# Editing a minibinder against a putative Bdellovibrio transcriptional regulator

The site on this putative transcriptional regulator from Bdellovibrio posed a mixed chemical problem. Its helices presented leucines and aromatic rings among acidic and basic side chains, beside a loop with exposed backbone. A binder had to cover the greasy surface without leaving nearby polar groups stranded.

Target sequence: MSDTSQLKTVQDESSDSQKGKKRDRSASEERLIAAGIEIFSKHGYDGSTTKLIAKKADVNESLIGRYFDGKEGLLLTIVERFIEEMRNEELEYPPQETLADELVKYVEFKVAKSHERDCLGKIIICQCLTDNKFRKKALERIPMFADPKLVARMARFQQQGQIKDNITSDEIAEEIETYLHGAFLFDLILSETPEEEVVKSARRFIGHYTAGITKP

Starting binder, a 65-residue minibinder: MLTNEEFFRRIMLFQAKRVERMLKREGDEELLKEVEKAIEKFEKGGDDAAQELLAFIYDYYKSRR

Folding the sequences together gives this model.
């Protein structure tokens, strides 16, 4: 009798989230992030409420305020996560023989990976259009500097003597990232230009750009 | 290294110049003058100028098929 009663209590405690308070908070944060991605994507920023997000996540609405400082902080956390994920991804293609081919492969890889993030791009653009305070906060939190993996790949071409002496690997990566941000946000996401056409336009840009910075 | 703000400005100007070229090819003189004015205001700075230029670029791409 007594052991069965205590086992039920332990099961109820396990079922009622008595396990690891730190793990429970982390799990609730992850559920809120996942729910935020879905709800923002479906309803837009203004059409999404903390109540709707919390319901989707199956957690208490007050946790959004507590964990993220509200809907705005949740959106910024989501975007930060996506950017970190992109920067942590290995460049899953072999080194190329020419700078131009290397940069085209980089763009092809990033465009192929962007499909999962189209909804966030629309949300960020719309929010930046309507809220200068949001735009400034986004610029403070979201890294925009060049992908270190791309910079590292450019160093090989400099060591091989393919690149003129008046430009650095960082500068090349910055130019490519500037192009890619524009192509991603405006061509791919807003205009819904097919990926093949985005890559085709990128090949033309890269061809002209690299012709100006490579040694014959 | 560029700061995030400097990077944002480069992206905005790069994209605005691209829209300018497309408007020239389309022959839309009225919108071309408008984007040129928006670029000038943006280069002088200010939060409102940045928002106005972003809105122009957004509207341009949204209006395309």
């Amino acid at each position: 009798m007594s052991d069965t009663s205590q086992l039920k209590t332990v099961q109820d405690e396990s079922s009622d989230s008595q396990k690891g308070k730190k793990r429970d908070r982390s799990a609730s944060e992850e559920r809120l992030i996942a729910a935020g991605i879905e709800i923002f994507s479906k309803h837009g920023y203004d059409g999404s409420t903390t109540k709707l997000i919390a319901k989707k996540a199956d957690v208490n609405e007050s946790l959004i305020g507590r964990y993220f400082d509200g809907k705005e902080g949740l959106l910024l956390t989501i975007v930060e996560r996506f950017i970190e994920e992109m920067r942590n991804e290995e460049l899953e293609y072999p080194p190329q023989e020419t700078l131009a081919d290397e940069l085209v492969k980089y763009v092809e890889f990033k465009v192929a990976k962007s499909h999962e993030r189209d909804c966030l791009g629309k949300i960020i653009i719309c929010q930046c259009l309507t809220d200068n305070k949001f735009r400034k906060k986004a610029l403070e939190r979201i890294p925009m500097f060049a992908d270190p993996k791309l910079v590292a790949r450019m160093a090989r071409f400099q060591q091989q003597g393919q690149i003129k002496d008046n430009i650095t690997s960082d500068e090349i990566a910055e130019e490519i990232e500037t192009y890619l941000h524009g192509a991603f946000l405006f061509d791919l996401i807003l205009s819904e230009t097919p990926e093949e056409e985005v890559v085709k336009s990128a090949r033309r840009f890269i061809g002209h750009y690299t012709a100006g910075i490579t040694k014959p | 290294m560029l700061t995030n703000e400097e990077f944002f400005r480069r992206i905005m100007l790069f994209q605005a110049k691209r829209v300018e070229r497309m408007l020239k090819r389309e022959g839309d003189e009225e919108l071309l003058k408008e984007v040129e004015k928006a670029i000038e205001k943006f280069e002088k700075g200010g939060d409102d100028a940045a928002q106005e230029l972003l809105a122009f670029i957004y509207d341009y791409y949204k209006s395309r098929r």

All structures and binding outcomes here came from a structure prediction model, not from measurement. Each mutant was made from the baseline, the best design up to that point, and compared with it. Residues numbered above 100 belong to the target, and the rest to the binder.

## Leucine 54 to phenylalanine

Leu54, on the binder's third helix, lay against target Cys128 and Leu129, and the edit put an aromatic ring in its place. The mutant was a poorer predicted binder and was dropped. It could not be placed reliably on the target, so no contacts explained the result. The larger side chain may have fitted badly among the neighbours it had in this design.

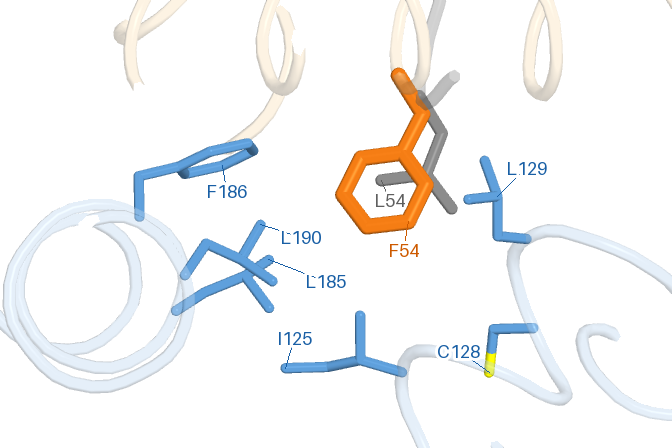
Leucine 54 to phenylalanine near target Cys128, Leu129 and Phe186, with the old side chain gray, the new one orange and target residues blue. Throughout, dashed lines are the polar contacts of just the one model drawn; the discussion ignores those that don't recur across predictions.

## Arginine 10 to isoleucine, isoleucine 11 to valine, alanine 55 to histidine

On the binder's first helix, Arg10 formed salt bridges with target Glu174 and Glu175, while Ile11 rested on Thr178 and His181. Ala55, on the third helix, only grazed Leu129. Together the edits were predicted to be strongly deleterious, and no dependable binding geometry emerged. Lost charge pairing was a plausible cause, but this mutant could not separate the three edits.

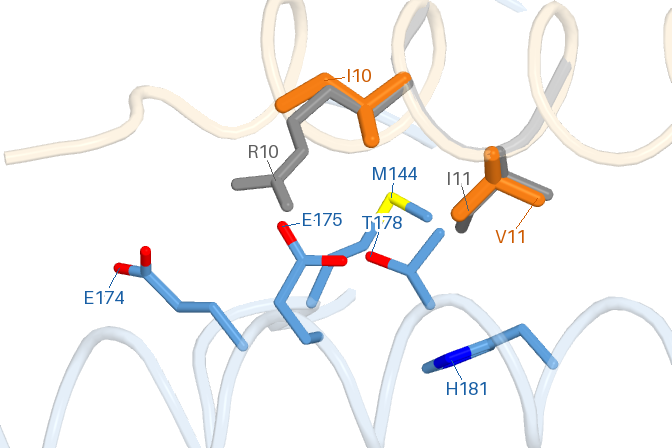
Arginine 10 to isoleucine and isoleucine 11 to valine, overlaid on the baseline pose near target Glu174, Glu175, Thr178 and His181.

## Arginine 18 to methionine

Arg18, further along the first helix, paired with target Asp187. With methionine there, predicted binding was sharply reduced, and the model settled on no trustworthy arrangement. Methionine is long and flexible but uncharged, which suggested that the charge facing Asp187 was what mattered.

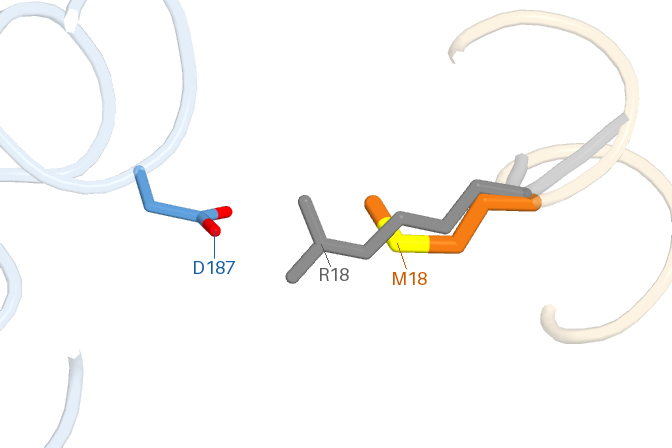
Arginine 18 to methionine, overlaid on the baseline pose beside target Asp187.

## Arginine 10 to isoleucine

This mutant changed only Arg10, the partner of target Glu174 and Glu175. It was a far poorer predicted binder, again without a reliable placement. A branched hydrocarbon cannot compensate carboxylates, the likely reason for the loss. This edit alone could have accounted for the earlier triple mutant's result, and the starting design remained the baseline.

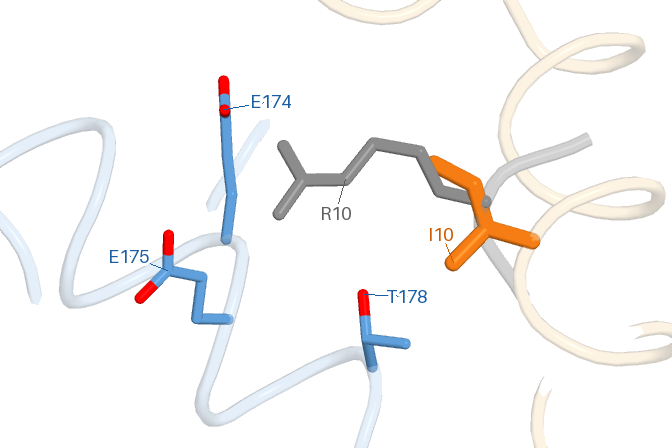
Arginine 10 to isoleucine beside target Glu174, Glu175 and Thr178.

## Isoleucine 11 to valine, leucine 54 to phenylalanine, tyrosine 61 to phenylalanine

Ile11 touched target Thr178 and His181, Leu54 touched Cys128 and Leu129, and Tyr61, late in the third helix, covered Phe186 and Leu190. The combination was predicted to be beneficial and became the baseline.

Val11 kept the same partners, Phe54 lay against Leu129 and Arg135, and Phe61 retained its packing while adding a backbone hydrogen bond to Ser191. Binder Phe8 and Met12 also reached Leu129, although Gln51 lost its hold there and Asp47 lost its salt bridge to Arg135. Since Phe54 alone had been unfavourable, its effect apparently depended on context. The smaller Val11 may have let the helices settle differently, but no edit could be credited individually.

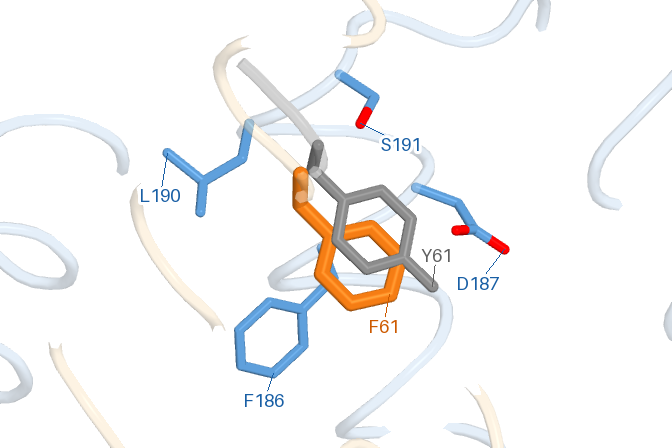
Tyrosine 61 to phenylalanine near target Phe186, Leu190 and Ser191.

## Phenylalanine 7 to valine, phenylalanine 14 to glutamine, phenylalanine 61 to glycine

These edits removed three rings. Phe7 had contacted target Phe145, Glu177, Thr178 and His181, Phe14 had covered Thr178 and Tyr179, and Phe61 had sat on Phe186 and Leu190. Predicted binding was essentially unchanged, and the baseline was kept.

Val7 touched Met144, while Gln14 and Gly61 hardly reached the target. Binder Asp47 regained its salt bridge to Arg135, and Arg10 lost the one to Glu174. The contacts did not explain why so much packing could be spared.

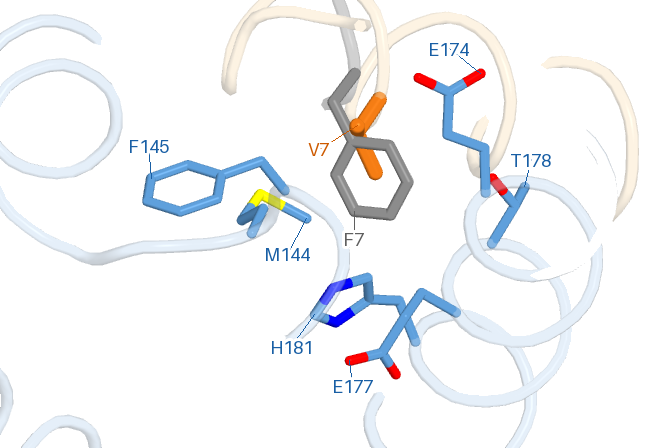
Phenylalanine 7 to valine among target Met144, Phe145, Thr178 and His181.

## Glutamate 5 to tryptophan, phenylalanine 7 to glutamate, valine 11 to asparagine

All three positions lay on the first helix. Glu5 paired with target Arg135, Phe7 sat between Phe145 and Glu177, and both Phe7 and Val11 touched Thr178 and His181. The mutant was predicted to be strongly deleterious, with no credible docked structure. It removed a salt bridge, put an acid near target glutamates and made a packed position polar, any of which could have contributed.

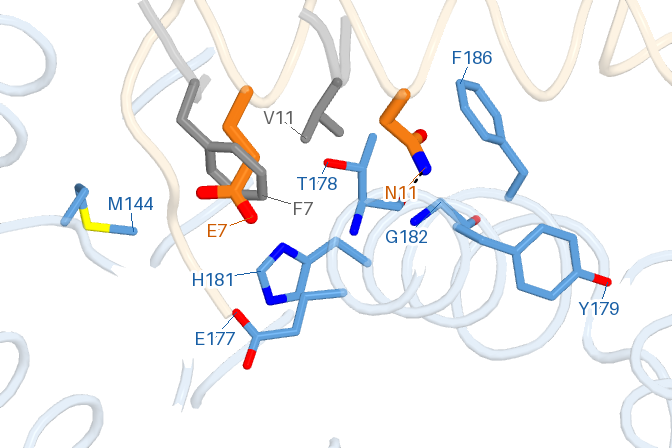
Phenylalanine 7 to glutamate and valine 11 to asparagine near target Glu177, Thr178 and His181.

## Asparagine 4 to tryptophan, phenylalanine 7 to serine, phenylalanine 54 to tryptophan

Asn4, at the start of the first helix, hydrogen-bonded to the backbone of target Leu139, Ile142 and Met144. Phe7 packed nearby against Phe145, and Phe54 against Leu129 and Arg135. Predicted binding was greatly reduced, and the binder's position became uncertain. Tryptophan cannot reproduce a small amide's hydrogen bonds, making position 4 a suspect, though crowding at 54 or the serine at 7 could also have been responsible.

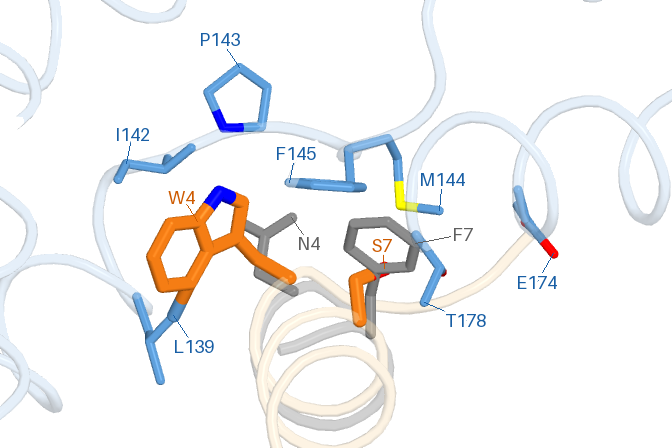
Asparagine 4 to tryptophan and phenylalanine 7 to serine near target Leu139, Ile142, Met144 and Phe145.

## Isoleucine 57 to leucine

Ile57, on the third helix, packed against target Phe186, and the edit merely moved a branch in the side chain. The mutant was a much better predicted binder and became the baseline.

Leu57 still touched Phe186. Elsewhere, binder Gln51 gained contact with Thr130 and hydrogen bonds to the backbone of Leu129 and Asn132, while Arg65 left Leu190. Leucine suits helices better than isoleucine and may have met the ring more comfortably, allowing the whole helix to seat better.

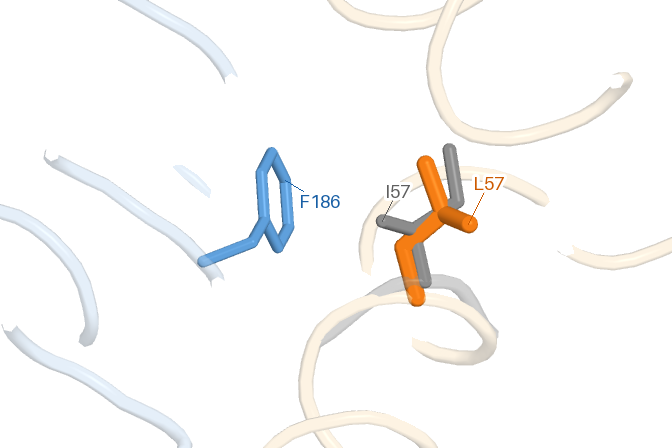
Isoleucine 57 to leucine against target Phe186.

## Glutamine 15 to asparagine, alanine 55 to glycine, arginine 65 to lysine

Gln15, on the first helix, touched target Gly182 and Phe186. Ala55 brushed Leu129, and the terminal Arg65 lay on Ser191 and Glu192. Predicted binding was improved, and all three edits entered the baseline.

Asn15 kept the Phe186 contact, and Gly55 remained marginal. Lys65 formed a salt bridge with Glu192, although it also approached the like-charged Lys122. The new ion pair may have helped, but it was not tested alone. Binder Gln51 lost its newly gained backbone hydrogen bonds, so these were apparently dispensable.

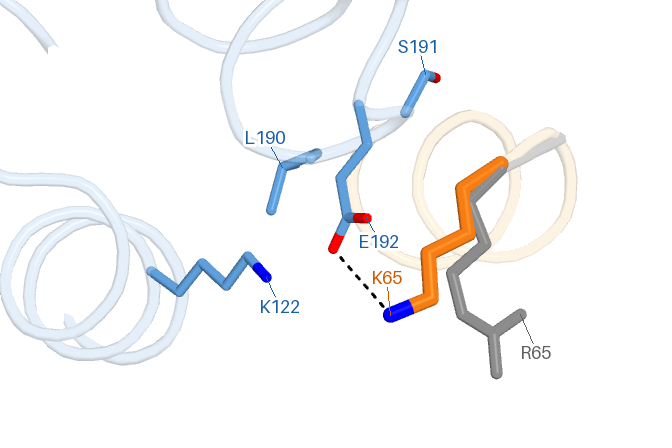
Arginine 65 to lysine near target Lys122, Ser191 and Glu192.

## Glutamate 40 to lysine

Glu40, on the binder's second helix, had no persistent contact with the target. Reversing its charge was predicted to be neutral, and the edit was not kept. Lys40 was equally remote, which probably explained the indifference, although binder Gln51 recovered a hydrogen bond to the Asn132 backbone.

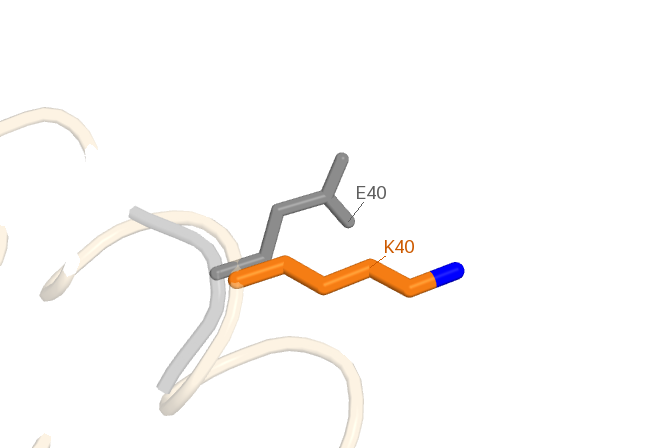
Glutamate 40 to lysine, with no target residue near enough to draw.

## Phenylalanine 7 to arginine, alanine 50 to threonine, tyrosine 58 to valine

Phe7 contacted target Phe145, Glu177, Thr178 and His181. On the third helix, Ala50 skimmed Asn132 and Arg135, and Tyr58 spanned Cys126, Leu129, Thr130 and Leu190. The mutant was about as good a predicted binder as the baseline, which stayed in place.

Arg7 lay along Met144 and Phe145 and paired with Glu174. Thr50 reached Arg135, and Val58 retained Leu129 and Leu190. Binder Asn4 lost its hydrogen bonds to the Pro143 and Phe145 backbone, so gains and losses may have cancelled.

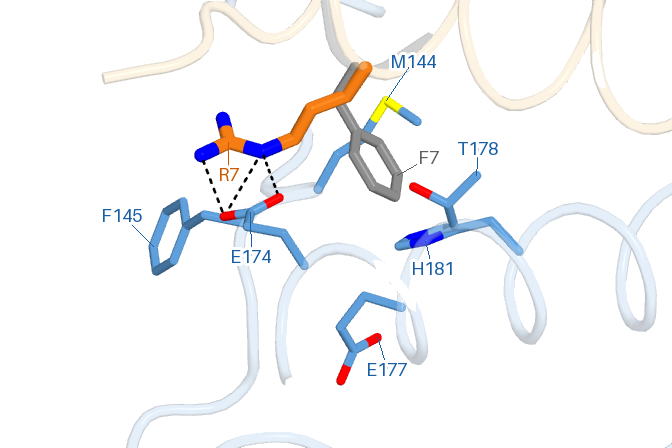
Phenylalanine 7 to arginine near target Met144, Phe145 and Glu174.

## Asparagine 4 to alanine, phenylalanine 61 to leucine, arginine 64 to tyrosine

Asn4 hydrogen-bonded to the backbone of target Leu139, Ile142, Pro143 and Phe145. Phe61 covered Phe186 and Leu190, and Arg64, at the end of the third helix, grazed Ser191. This set was predicted to be strongly deleterious and was discarded.

Ala4 touched Leu139 and Ile142 but lost the hydrogen bonds, Leu61 kept only Phe186, and Tyr64 made no lasting contact. Because an earlier mutant had tolerated even glycine at 61, loss of the Asn4 amide seemed the likeliest cause, though it was not isolated.

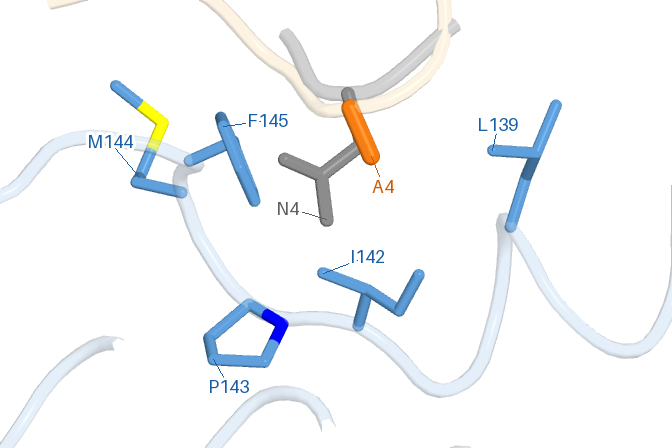
Asparagine 4 to alanine beside target Leu139, Ile142, Pro143 and Phe145.

## Lysine 62 to methionine

Lys62, on the third helix, was only just in reach of target Leu190. With methionine in its place, predicted binding was about the same, and the edit was left out. Met62 did pack against Leu190, but binder Arg10 lost a hydrogen bond to Thr178, and Asn4 and Phe8 lost some loop packing. A greasy contact at the rim seemed to offer little net gain.

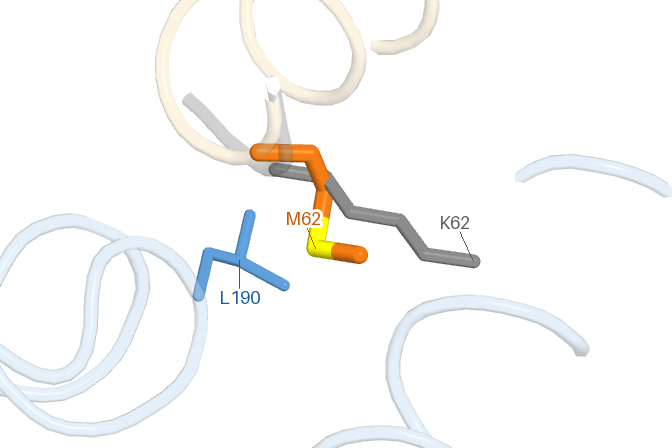
Lysine 62 to methionine beside target Leu190.

## Phenylalanine 7 to arginine

Here Phe7, which touched target Phe145, Glu177, Thr178 and His181, was replaced on its own. The edit was predicted to be neutral and was not adopted.

Arg7 again packed on Met144 and Phe145 and paired with Glu174. Binder Phe8 gained Met144 and Phe14 gained Phe205, while Leu2 left Glu174 and Asn4 lost part of its hydrogen bonding. Arginine's aliphatic stem and charged tip appeared to suit this border between greasy and acidic surface about as well as a ring.

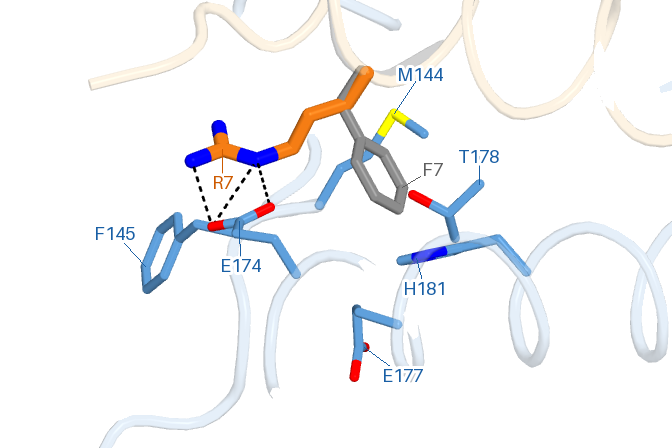
Phenylalanine 7 to arginine among target Met144, Phe145, Glu174 and Glu177.

## Phenylalanine 7 to arginine, alanine 49 to proline, tyrosine 58 to valine

Phe7 lay between target Phe145 and the helix bearing Thr178, and Tyr58 stretched from Cys126 to Leu190. Ala49, on the third helix, had no regular target partner. Predicted binding was effectively unchanged, so the baseline stood.

Arg7 paired with Glu174, Val58 touched Ile125 and Leu190, and Pro49 stayed clear of the target. Proline often disrupts helices, but may have been tolerated this close to the helix's start.

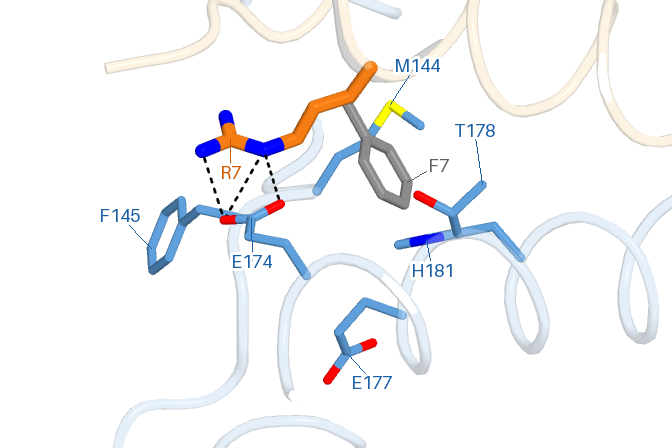
Phenylalanine 7 to arginine near target Phe145, Glu174 and Thr178.

## Phenylalanine 7 to arginine, tyrosine 58 to valine, lysine 62 to methionine

Phe7 packed on target Phe145 and His181 among others, Tyr58 covered Cys126, Leu129, Thr130 and Leu190, and Lys62 skirted Leu190. The combination was predicted to be neutral and was not carried forward.

Arg7 made its Glu174 salt bridge, Val58 touched Leu129 and Leu190, and Met62 joined it on Leu190. Edits that had each appeared in neutral mutants did not add up to a gain, perhaps because they mostly traded one contact for another.

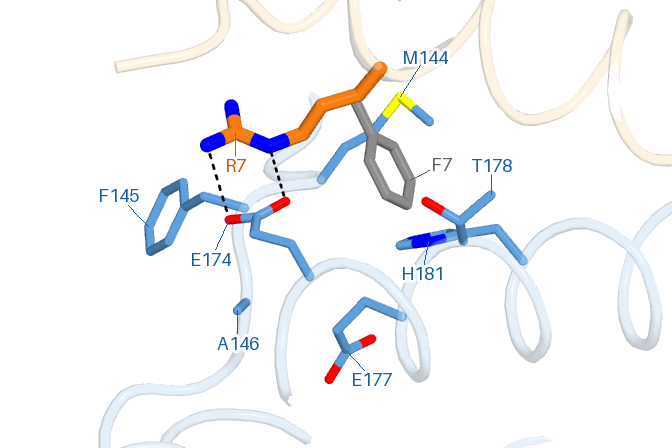
Phenylalanine 7 to arginine beside target Met144, Phe145, Ala146 and Glu174.

## The best design

The best design came from the mutant that introduced Asn15, Gly55 and Lys65, and it also carried Val11, Phe54, Leu57 and Phe61. It was a far better predicted binder than the starting design, with a confidently modelled interface.

Final sequence: MLTNEEFFRRVMLFNAKRVERMLKREGDEELLKEVEKAIEKFEKGGDDAAQELFGFLYDYFKSRK

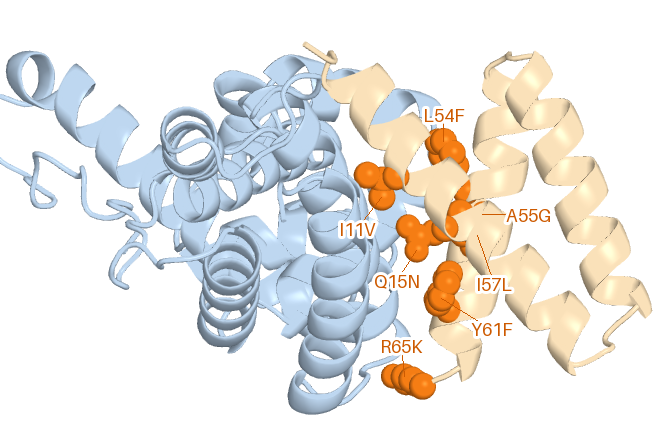
The final complex, with the target pale blue, the binder pale orange and side chains that differ from the start as orange spheres.

## What this target wanted from a binder

The predictions favoured positive charge facing the target's acidic residues, with binder Arg10 near Glu174 and Glu175 and Arg18 against Asp187. Replacing either with a hydrophobic residue was enough to cause a large predicted loss. They also appeared to favour a small amide at position 4 to hydrogen-bond to the backbone from Leu139 to Phe145, although that evidence came from combined edits.

On the greasy surface, shape seemed to matter more than bulk. Leu57 against target Phe186 gave the clearest single predicted gain. Val11 on Thr178 and His181, Phe54 on Leu129 and Phe61 on Leu190 were favoured as a group, whereas Phe54 alone was not. Lys65 near Glu192 likewise belonged to a favoured combination.

Position 7 accepted phenylalanine or arginine, and smaller residues at 7, 14, 58 and 61 were tolerated in some combinations. Edits at 40 and 62 brought no predicted benefit. Besides loss of Arg10, Arg18 or Asn4, the predictions argued, less directly, against an acid at 7, a polar residue at 11 and tryptophan at 5 or 54, each seen only within a strongly disfavoured combination.